Tuning a nanobody against an archaeal RelE/ParE family toxin

Target, a type II toxin-antitoxin system toxin: MNYEVHLSSNAYSFLKRLEKGYRTRIIGKLEMLSREPYMKDVKKIAGRKESLFRVRVGPYRILYEVLEEKKVILVIKIDKRSRVYR

Starting nanobody (VHH): QVQLQESGGGLVQAGGSLRLTCALSERTFIPIALGWFRQPPGKEREFVASLDVVLGTTHYTDSVKGRFTISRDNAENTLYLQMNSLKTEDTAVYYCAAGSFSYGRSPGAWAYWGQGTQVTVSS

Computed backbone of the complex, before any changes:
Amino acid sequence: MNYEVHLSSNAYSFLKRLEKGYRTRIIGKLEMLSREPYMKDVKKIAGRKESLFRVRVGPYRILYEVLEEKKVILVIKIDKRSRVYR
Amino acid sequence: QVQLQESGGGLVQAGGSLRLTCALSERTFIPIALGWFRQPPGKEREFVASLDVVLGTTHYTDSVKGRFTISRDNAENTLYLQMNSLKTEDTAVYYCAAGSFSYGRSPGAWAYWGQGTQVTVSS
């Protein structure tokens, strides 16, 4: 069963500003996450939420939360990895 | 939770036009796939059109290609279906739907639904 993927306004706006190539790659990664939210290249983010994760696409990282009971992935933020750690 | 509300249905003469509107109530998170389905009298709900919110890719069932246009207003969080050159066979209850990465033409692949709006095309 696939997870439903929802975008925050911030993530949506960031995707709109990206060049078409990376936009397409990030959407493809989200589709993979909808089938496997805990795939090998995902990291759980320590310290804030039990269900908070991140995954890479080139220079970008996707920050997302998994609501397991509702089978929903909430995409919170997409940004370059250097800004995610600020 | 995502809530959908259709409007704009009604009675129209064959060859005419209607524009259906679907208001999405959820403001916190945006679904990636939006679509329109219809249920003709005595038939099962069938796929009409879909839109990928990020990529802008659209799909249409063959019987409506060139006559119907799916579109979205980002600022108003509103989905549209512009229906031109209407035919009596377009008579149906029209539903808007939302989901993720569902490229399936099956209603079962879509998570969220409106209540429907009646479109009746008279000859």

The site combined a target strand, Glu4 to Leu7, with a helical surface including Tyr12, Lys16, Arg23, Ile27 and Glu31. The binder's CDR1 lay along the strand, CDR2 met the helices, and CDR3 reached both. Numbering is sequential along each chain, not by an antibody scheme. All structures and effects described came from a prediction model, and real binding may differ. Each mutant was compared with the incumbent, the best design up to that point.

1. The Gly99→Lys, Phe101→Asn mutant was built from the starting design and was predicted to be much the weaker binder. In CDR3, Phe101 had rested against target Val5, Leu30, Glu31 and Ser34, while Gly99 grazed target Glu4. The mutant could not be placed reliably, perhaps through lost hydrophobic contact or crowding by lysine.

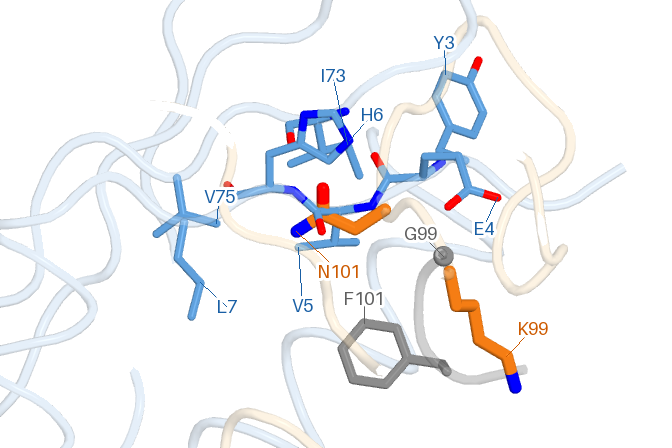
Gly99→Lys and Phe101→Asn overlaid on the earlier pose near target Glu4 and Val5, with old side chains gray, new ones orange and target residues blue. Only one of the repeated predictions is pictured each time, with dashes for its possible hydrogen bonds; the text follows the consensus of the predictions, so the two can differ.

2. Adding Ser100→Tyr and Phe101→Ile was expected to make binding far weaker. Binder Ser100 had hydrogen-bonded to target Glu4 and the backbone of Val5. No dependable binding arrangement emerged, and tyrosine may have been too large for serine's place beside the strand.

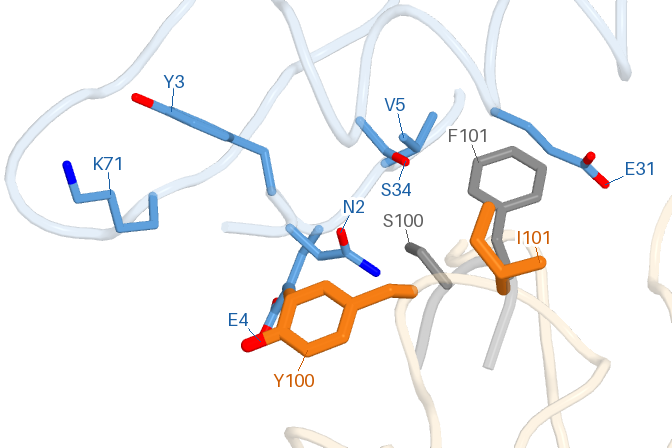
Ser100→Tyr and Phe101→Ile near target Glu4, Val5 and Glu31.

3. For Tyr112→Gly, computed binding was lower. This CDR3 tyrosine had both leaned on target His6 and hydrogen-bonded to it. Glycine made a backbone hydrogen bond to target Glu4 instead, while binder Ser100 lost its bonds there, apparently a poor exchange.

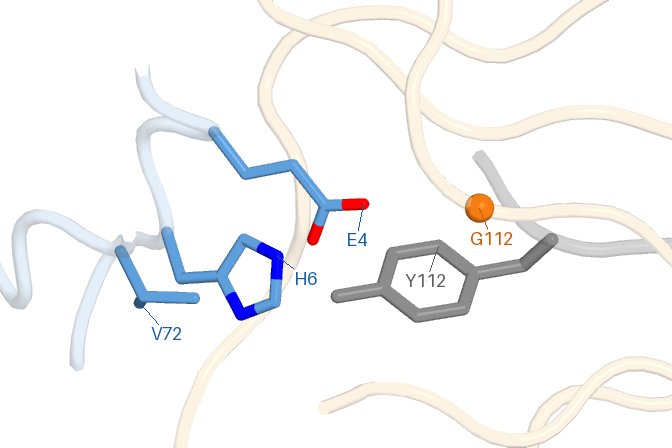
Tyr112→Gly near target Glu4 and His6.

4. Put simply, Phe29→Leu with Val54→Glu was predicted to make the binder stick far less tightly. Binder Phe29 had covered target His6, Leu7, Ser8 and Leu74, and binder Val54 sat among target Tyr12, Leu15, Arg23 and Ile27. The mutant's placement was uncertain, possibly because a carboxylate is costly to bury in that largely hydrophobic patch.

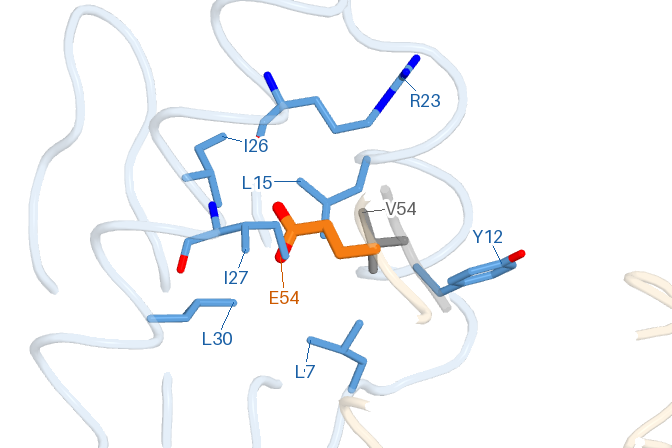
Val54→Glu overlaid on the earlier pose near target Leu15, Arg23 and Ile27.

5. Ile32→Trp with Ser100→Phe rendered the binder, as modelled, far less potent at binding. Binder Ile32 had touched target Val5 and Leu7. No trustworthy complex resulted; two large rings may have crowded the strand, and phenylalanine lacks serine's hydrogen-bonding hydroxyl.

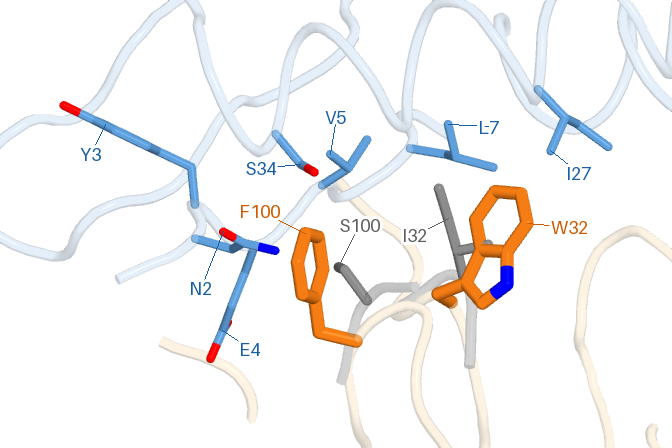
Ile32→Trp and Ser100→Phe near target Glu4, Val5 and Leu7.

6. For the Thr28→Arg, Ile32→Leu mutant, predicted binding improved. In CDR1, Thr28 had only skimmed the target, whereas Arg28 formed a backbone-to-backbone hydrogen bond with target Ser9. Binder Leu32 kept the contacts with target Val5 and Leu7. Either extended backbone pairing or leucine's shape could have helped, and both changes were carried forward.

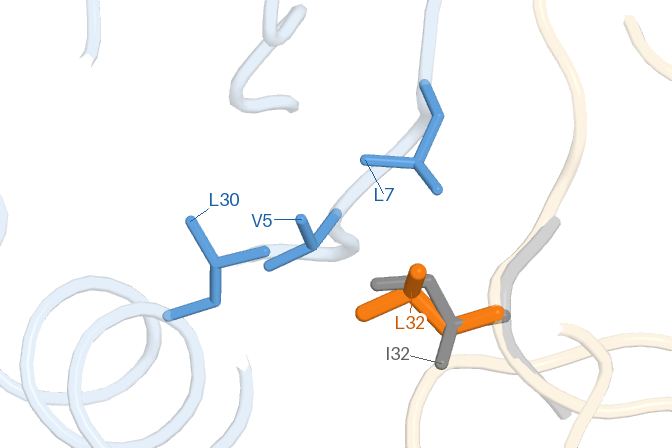
Ile32→Leu near target Val5, Leu7 and Leu30.

7. The Ser100→Gly, Ala111→Leu mutant, built from this new incumbent, was computed to be a far weaker binder. Binder Leu111 touched target Glu4 as alanine had, but Gly100 gave up serine's hydrogen bonds to target Glu4 and Val5. Binder Tyr112 also lost its bond to target His6, so a depleted polar network was a likely cause.

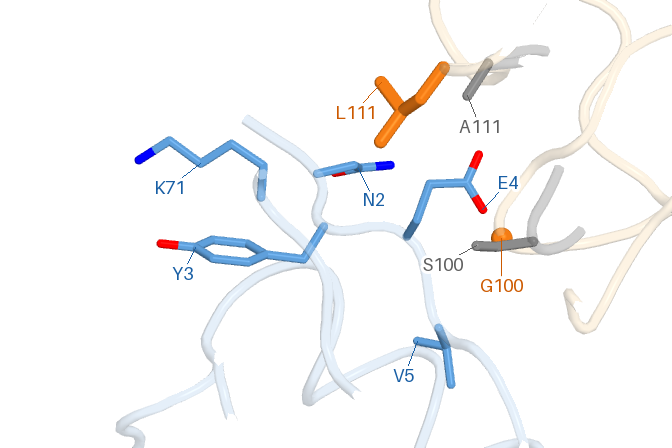
Ser100→Gly and Ala111→Leu near target Glu4 and Val5.

8. Adding Leu32→Pro and Phe101→Leu was expected to weaken binding. Proline lost target Leu7 and scarcely reached Val5. Binder Leu101 met target Val5, Leu30 and Glu31 but no longer Ser34. Poorer coverage of the strand may have contributed, as may the lost hydrogen bond from binder Arg72 to target Tyr12.

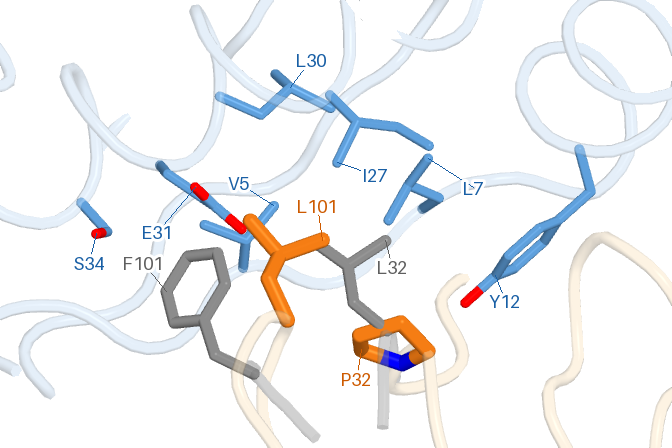
Leu32→Pro and Phe101→Leu near target Val5, Leu7 and Glu31.

9. For Gly56→Asp with Ala109→Arg, predicted binding was higher. Neither position had made a lasting contact. Now Asp56 in CDR2 formed a salt bridge with target Lys16, while Arg109 in CDR3 merely brushed target Glu4. Binder Val54 also gained a backbone hydrogen bond to target Arg23. The salt bridge was a plausible contributor, and both changes joined the incumbent.

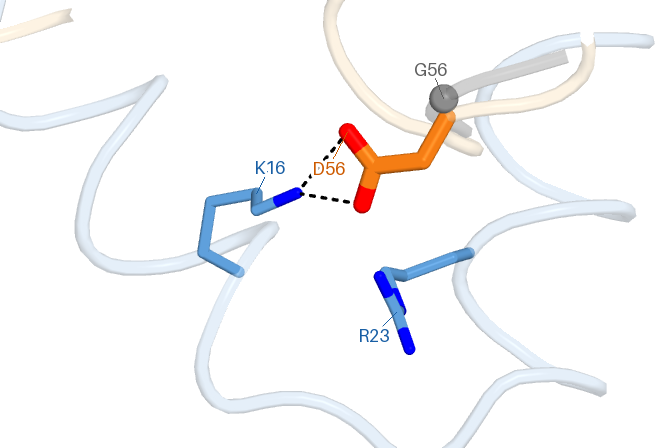
Gly56→Asp near target Lys16 and Arg23.

10. Put simply, Ile30→Tyr with Tyr112→Val made the modelled binder stick less tightly. Binder Tyr30 kept isoleucine's backbone bond to target Leu7 and contact with Tyr12, adding Ser9. Binder Val112 lost hold of target His6, which, like the earlier glycine, suggested that tyrosine mattered there.

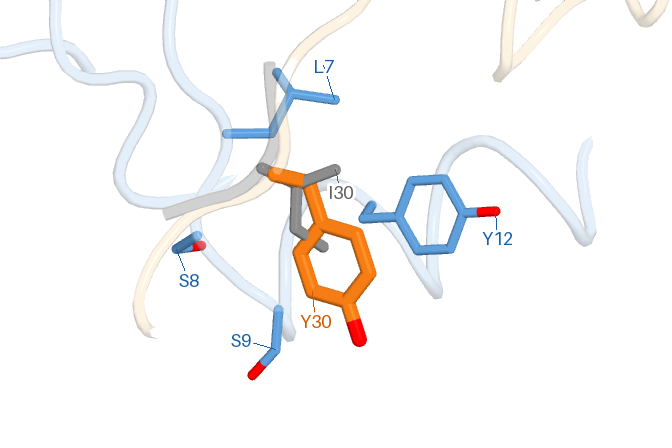
Ile30→Tyr near target Leu7, Ser9 and Tyr12.

11. Val54→Leu was predicted to render the binder far less potent at binding. Leucine reached target Leu7 and Tyr12 but lost valine's backbone hydrogen bonds to target Lys16 and Arg23, and binder Leu55 left Arg23 too. One extra carbon seemingly disturbed how CDR2 sat.

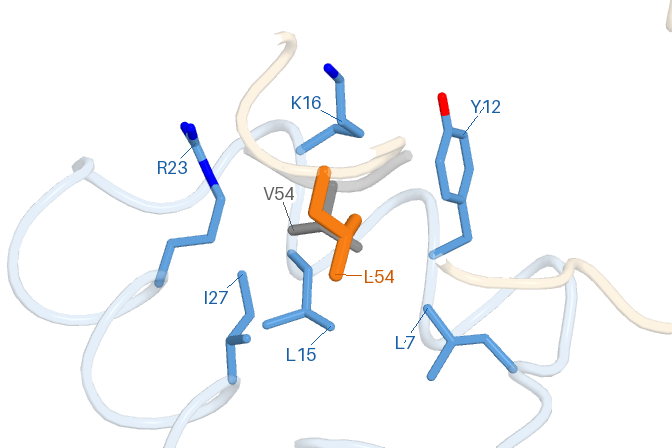
Val54→Leu near target Tyr12, Lys16 and Arg23.

12. For the Leu32→Gln, Leu55→Met mutant, computed binding deteriorated sharply. Binder Gln32 kept target Leu7 but lost Val5, and binder Met55 kept target Arg23 but lost Ile27. Each shed a hydrophobic contact, and a polar amide probably suited the strand's nonpolar face poorly.

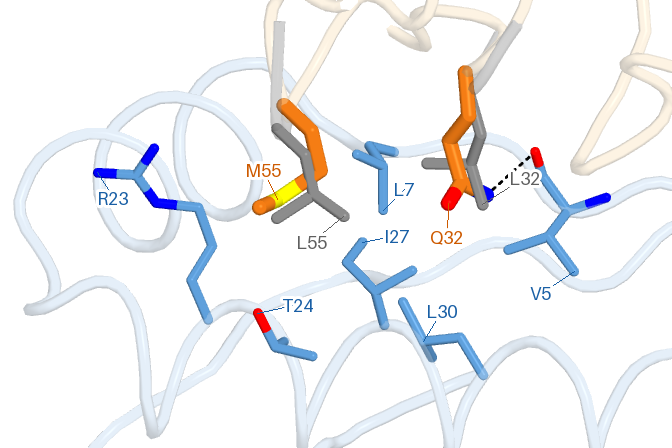
Leu32→Gln and Leu55→Met near target Val5, Leu7, Arg23 and Ile27.

13. The Asp56→Gln mutant was built from the incumbent and was predicted to be the weaker binder. Neutral glutamine lost the salt bridge to target Lys16, and binder Val54 lost both backbone hydrogen bonds. This lone change supported a role for aspartate's charge in securing the loop.

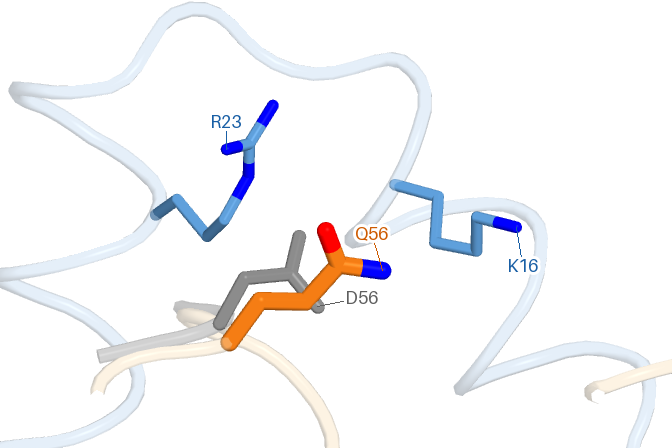
Asp56→Gln near target Lys16 and Arg23.

14. Adding Val54→Gln was expected to make binding much weaker. Glutamine retained the backbone bonds and added a hydrogen bond to the backbone of target Tyr12, so its own contacts did not explain the drop. Nearby, binder Leu55 left target Arg23, and binder Arg72 approached the like-charged target Lys16, either of which could have hurt.

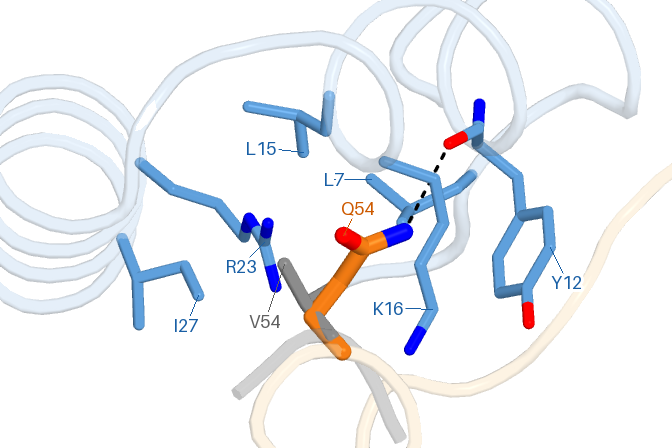
Val54→Gln near target Tyr12, Leu15 and Lys16.

15. For Ile30→Glu with Asp56→Glu, modelled binding was far lower. Binder Glu30 still met target Leu7 and Tyr12, and Glu56 still bridged to target Lys16, so these contacts explained little. A charge against the Tyr12 ring, or binder Val54's lost bond to Lys16, might have been costly.

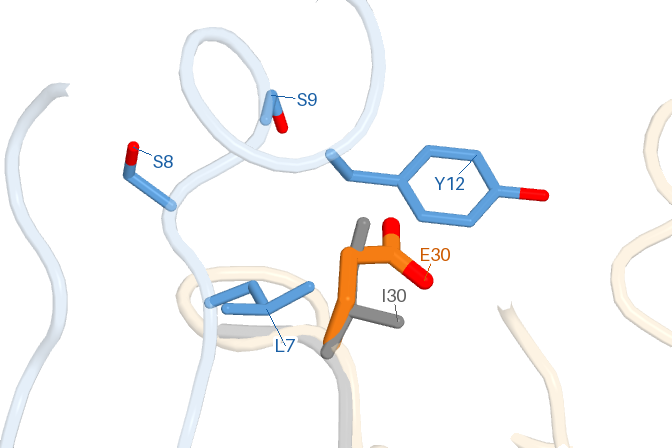
Ile30→Glu near target Leu7 and Tyr12.

16. Put simply, Leu32→Tyr with Val53→Tyr was predicted to loosen the binder's grip greatly. Binder Tyr32 added target Ile27 to Val5 and Leu7, and Tyr53 stayed on target Tyr12. However, hydrogen bonds from binder Val54 and Tyr103 to target Lys16 and Glu31 disappeared, suggesting that the rings displaced other parts of the interface.

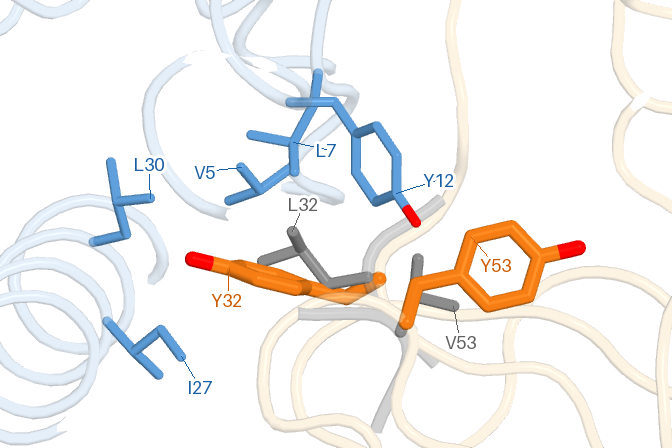
Leu32→Tyr and Val53→Tyr near target Leu7, Tyr12 and Ile27.

17. Phe29→Gln rendered the binder, as computed, more potent at binding than the incumbent. Glutamine preserved phenylalanine's contacts with target His6 and Leu74 and added a hydrogen bond to His6. Its amide probably complemented the polar imidazole better, and the change was kept.

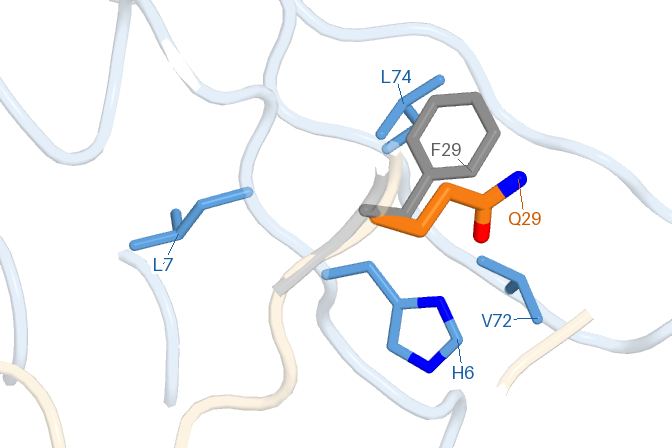
Phe29→Gln near target His6 and Leu74.

18. For the Asp52→Val, Leu55→Thr mutant, predicted binding persisted about unchanged. Binder position 52 lost a marginal contact with target Ile27, while Thr55 left Ile27 and hardly reached target Arg23. New contacts from binder Phe101 to target Val5 and Leu30 may have compensated. The incumbent stayed.

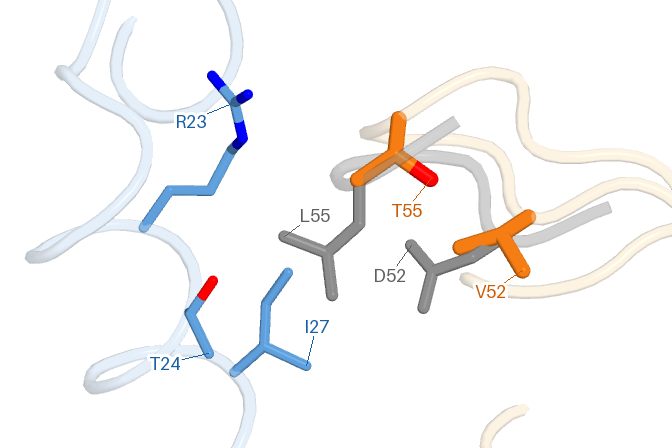
Asp52→Val and Leu55→Thr near target Arg23 and Ile27.

19. The Gln29→Asn, Leu55→Lys mutant, built from the incumbent, was predicted to be a far weaker binder. The shorter asparagine still touched target His6 and Leu74 but lost the hydrogen bond. Lysine surrendered most of leucine's packing and may have been repelled by target Arg23. Their effects could not be separated.

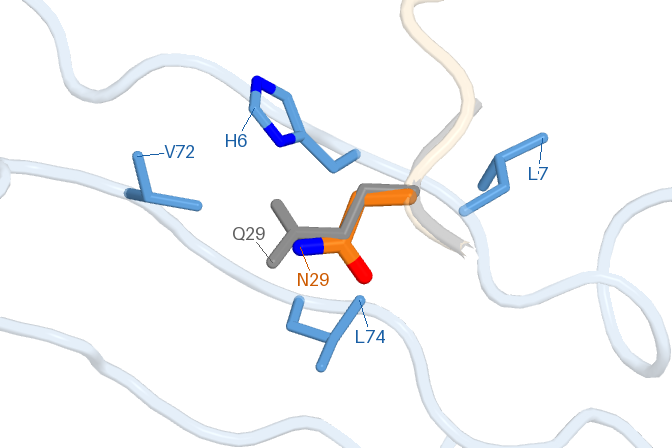
Gln29→Asn near target His6 and Leu74.

The best design was mutant 17, which carried Thr28→Arg, Phe29→Gln, Ile32→Leu, Gly56→Asp and Ala109→Arg. Its interface was modelled with confidence, and its predicted binding far exceeded that of the starting design.

Final sequence: QVQLQESGGGLVQAGGSLRLTCALSERRQIPLALGWFRQPPGKEREFVASLDVVLDTTHYTDSVKGRFTISRDNAENTLYLQMNSLKTEDTAVYYCAAGSFSYGRSPGRWAYWGQGTQVTVSS

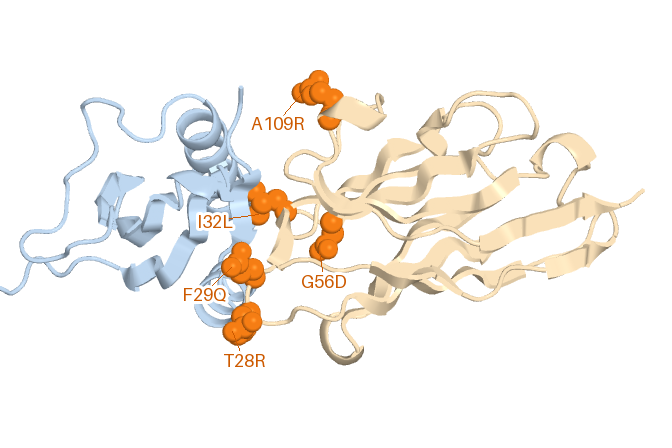
The final complex, with the target pale blue, the binder pale orange and the changed side chains as orange spheres.

Along the target strand, the predictions favored hydrogen bonds beside modest hydrophobic side chains. These came from binder Gln29 and Tyr112 at target His6, the small binder Ser100 at target Glu4 and Val5, and the aliphatic binder Ile30 and Leu32 around target Leu7. On the helices, they favored a compact binder Val54 against target Leu15, Arg23 and Ile27, and an acidic binder Asp56 facing target Lys16, with the aromatic binder Phe101 retained beside target Glu31 and Ser34.

The evidence was clearest at binder positions 29, 54, 56 and 112, each of which was changed alone. The predictions argued against enlarging Val54, neutralizing Asp56 or removing the Tyr112 side chain. Less directly, paired changes argued against aromatic, polar or proline residues at binder position 32, and against replacing Ser100 or Phe101.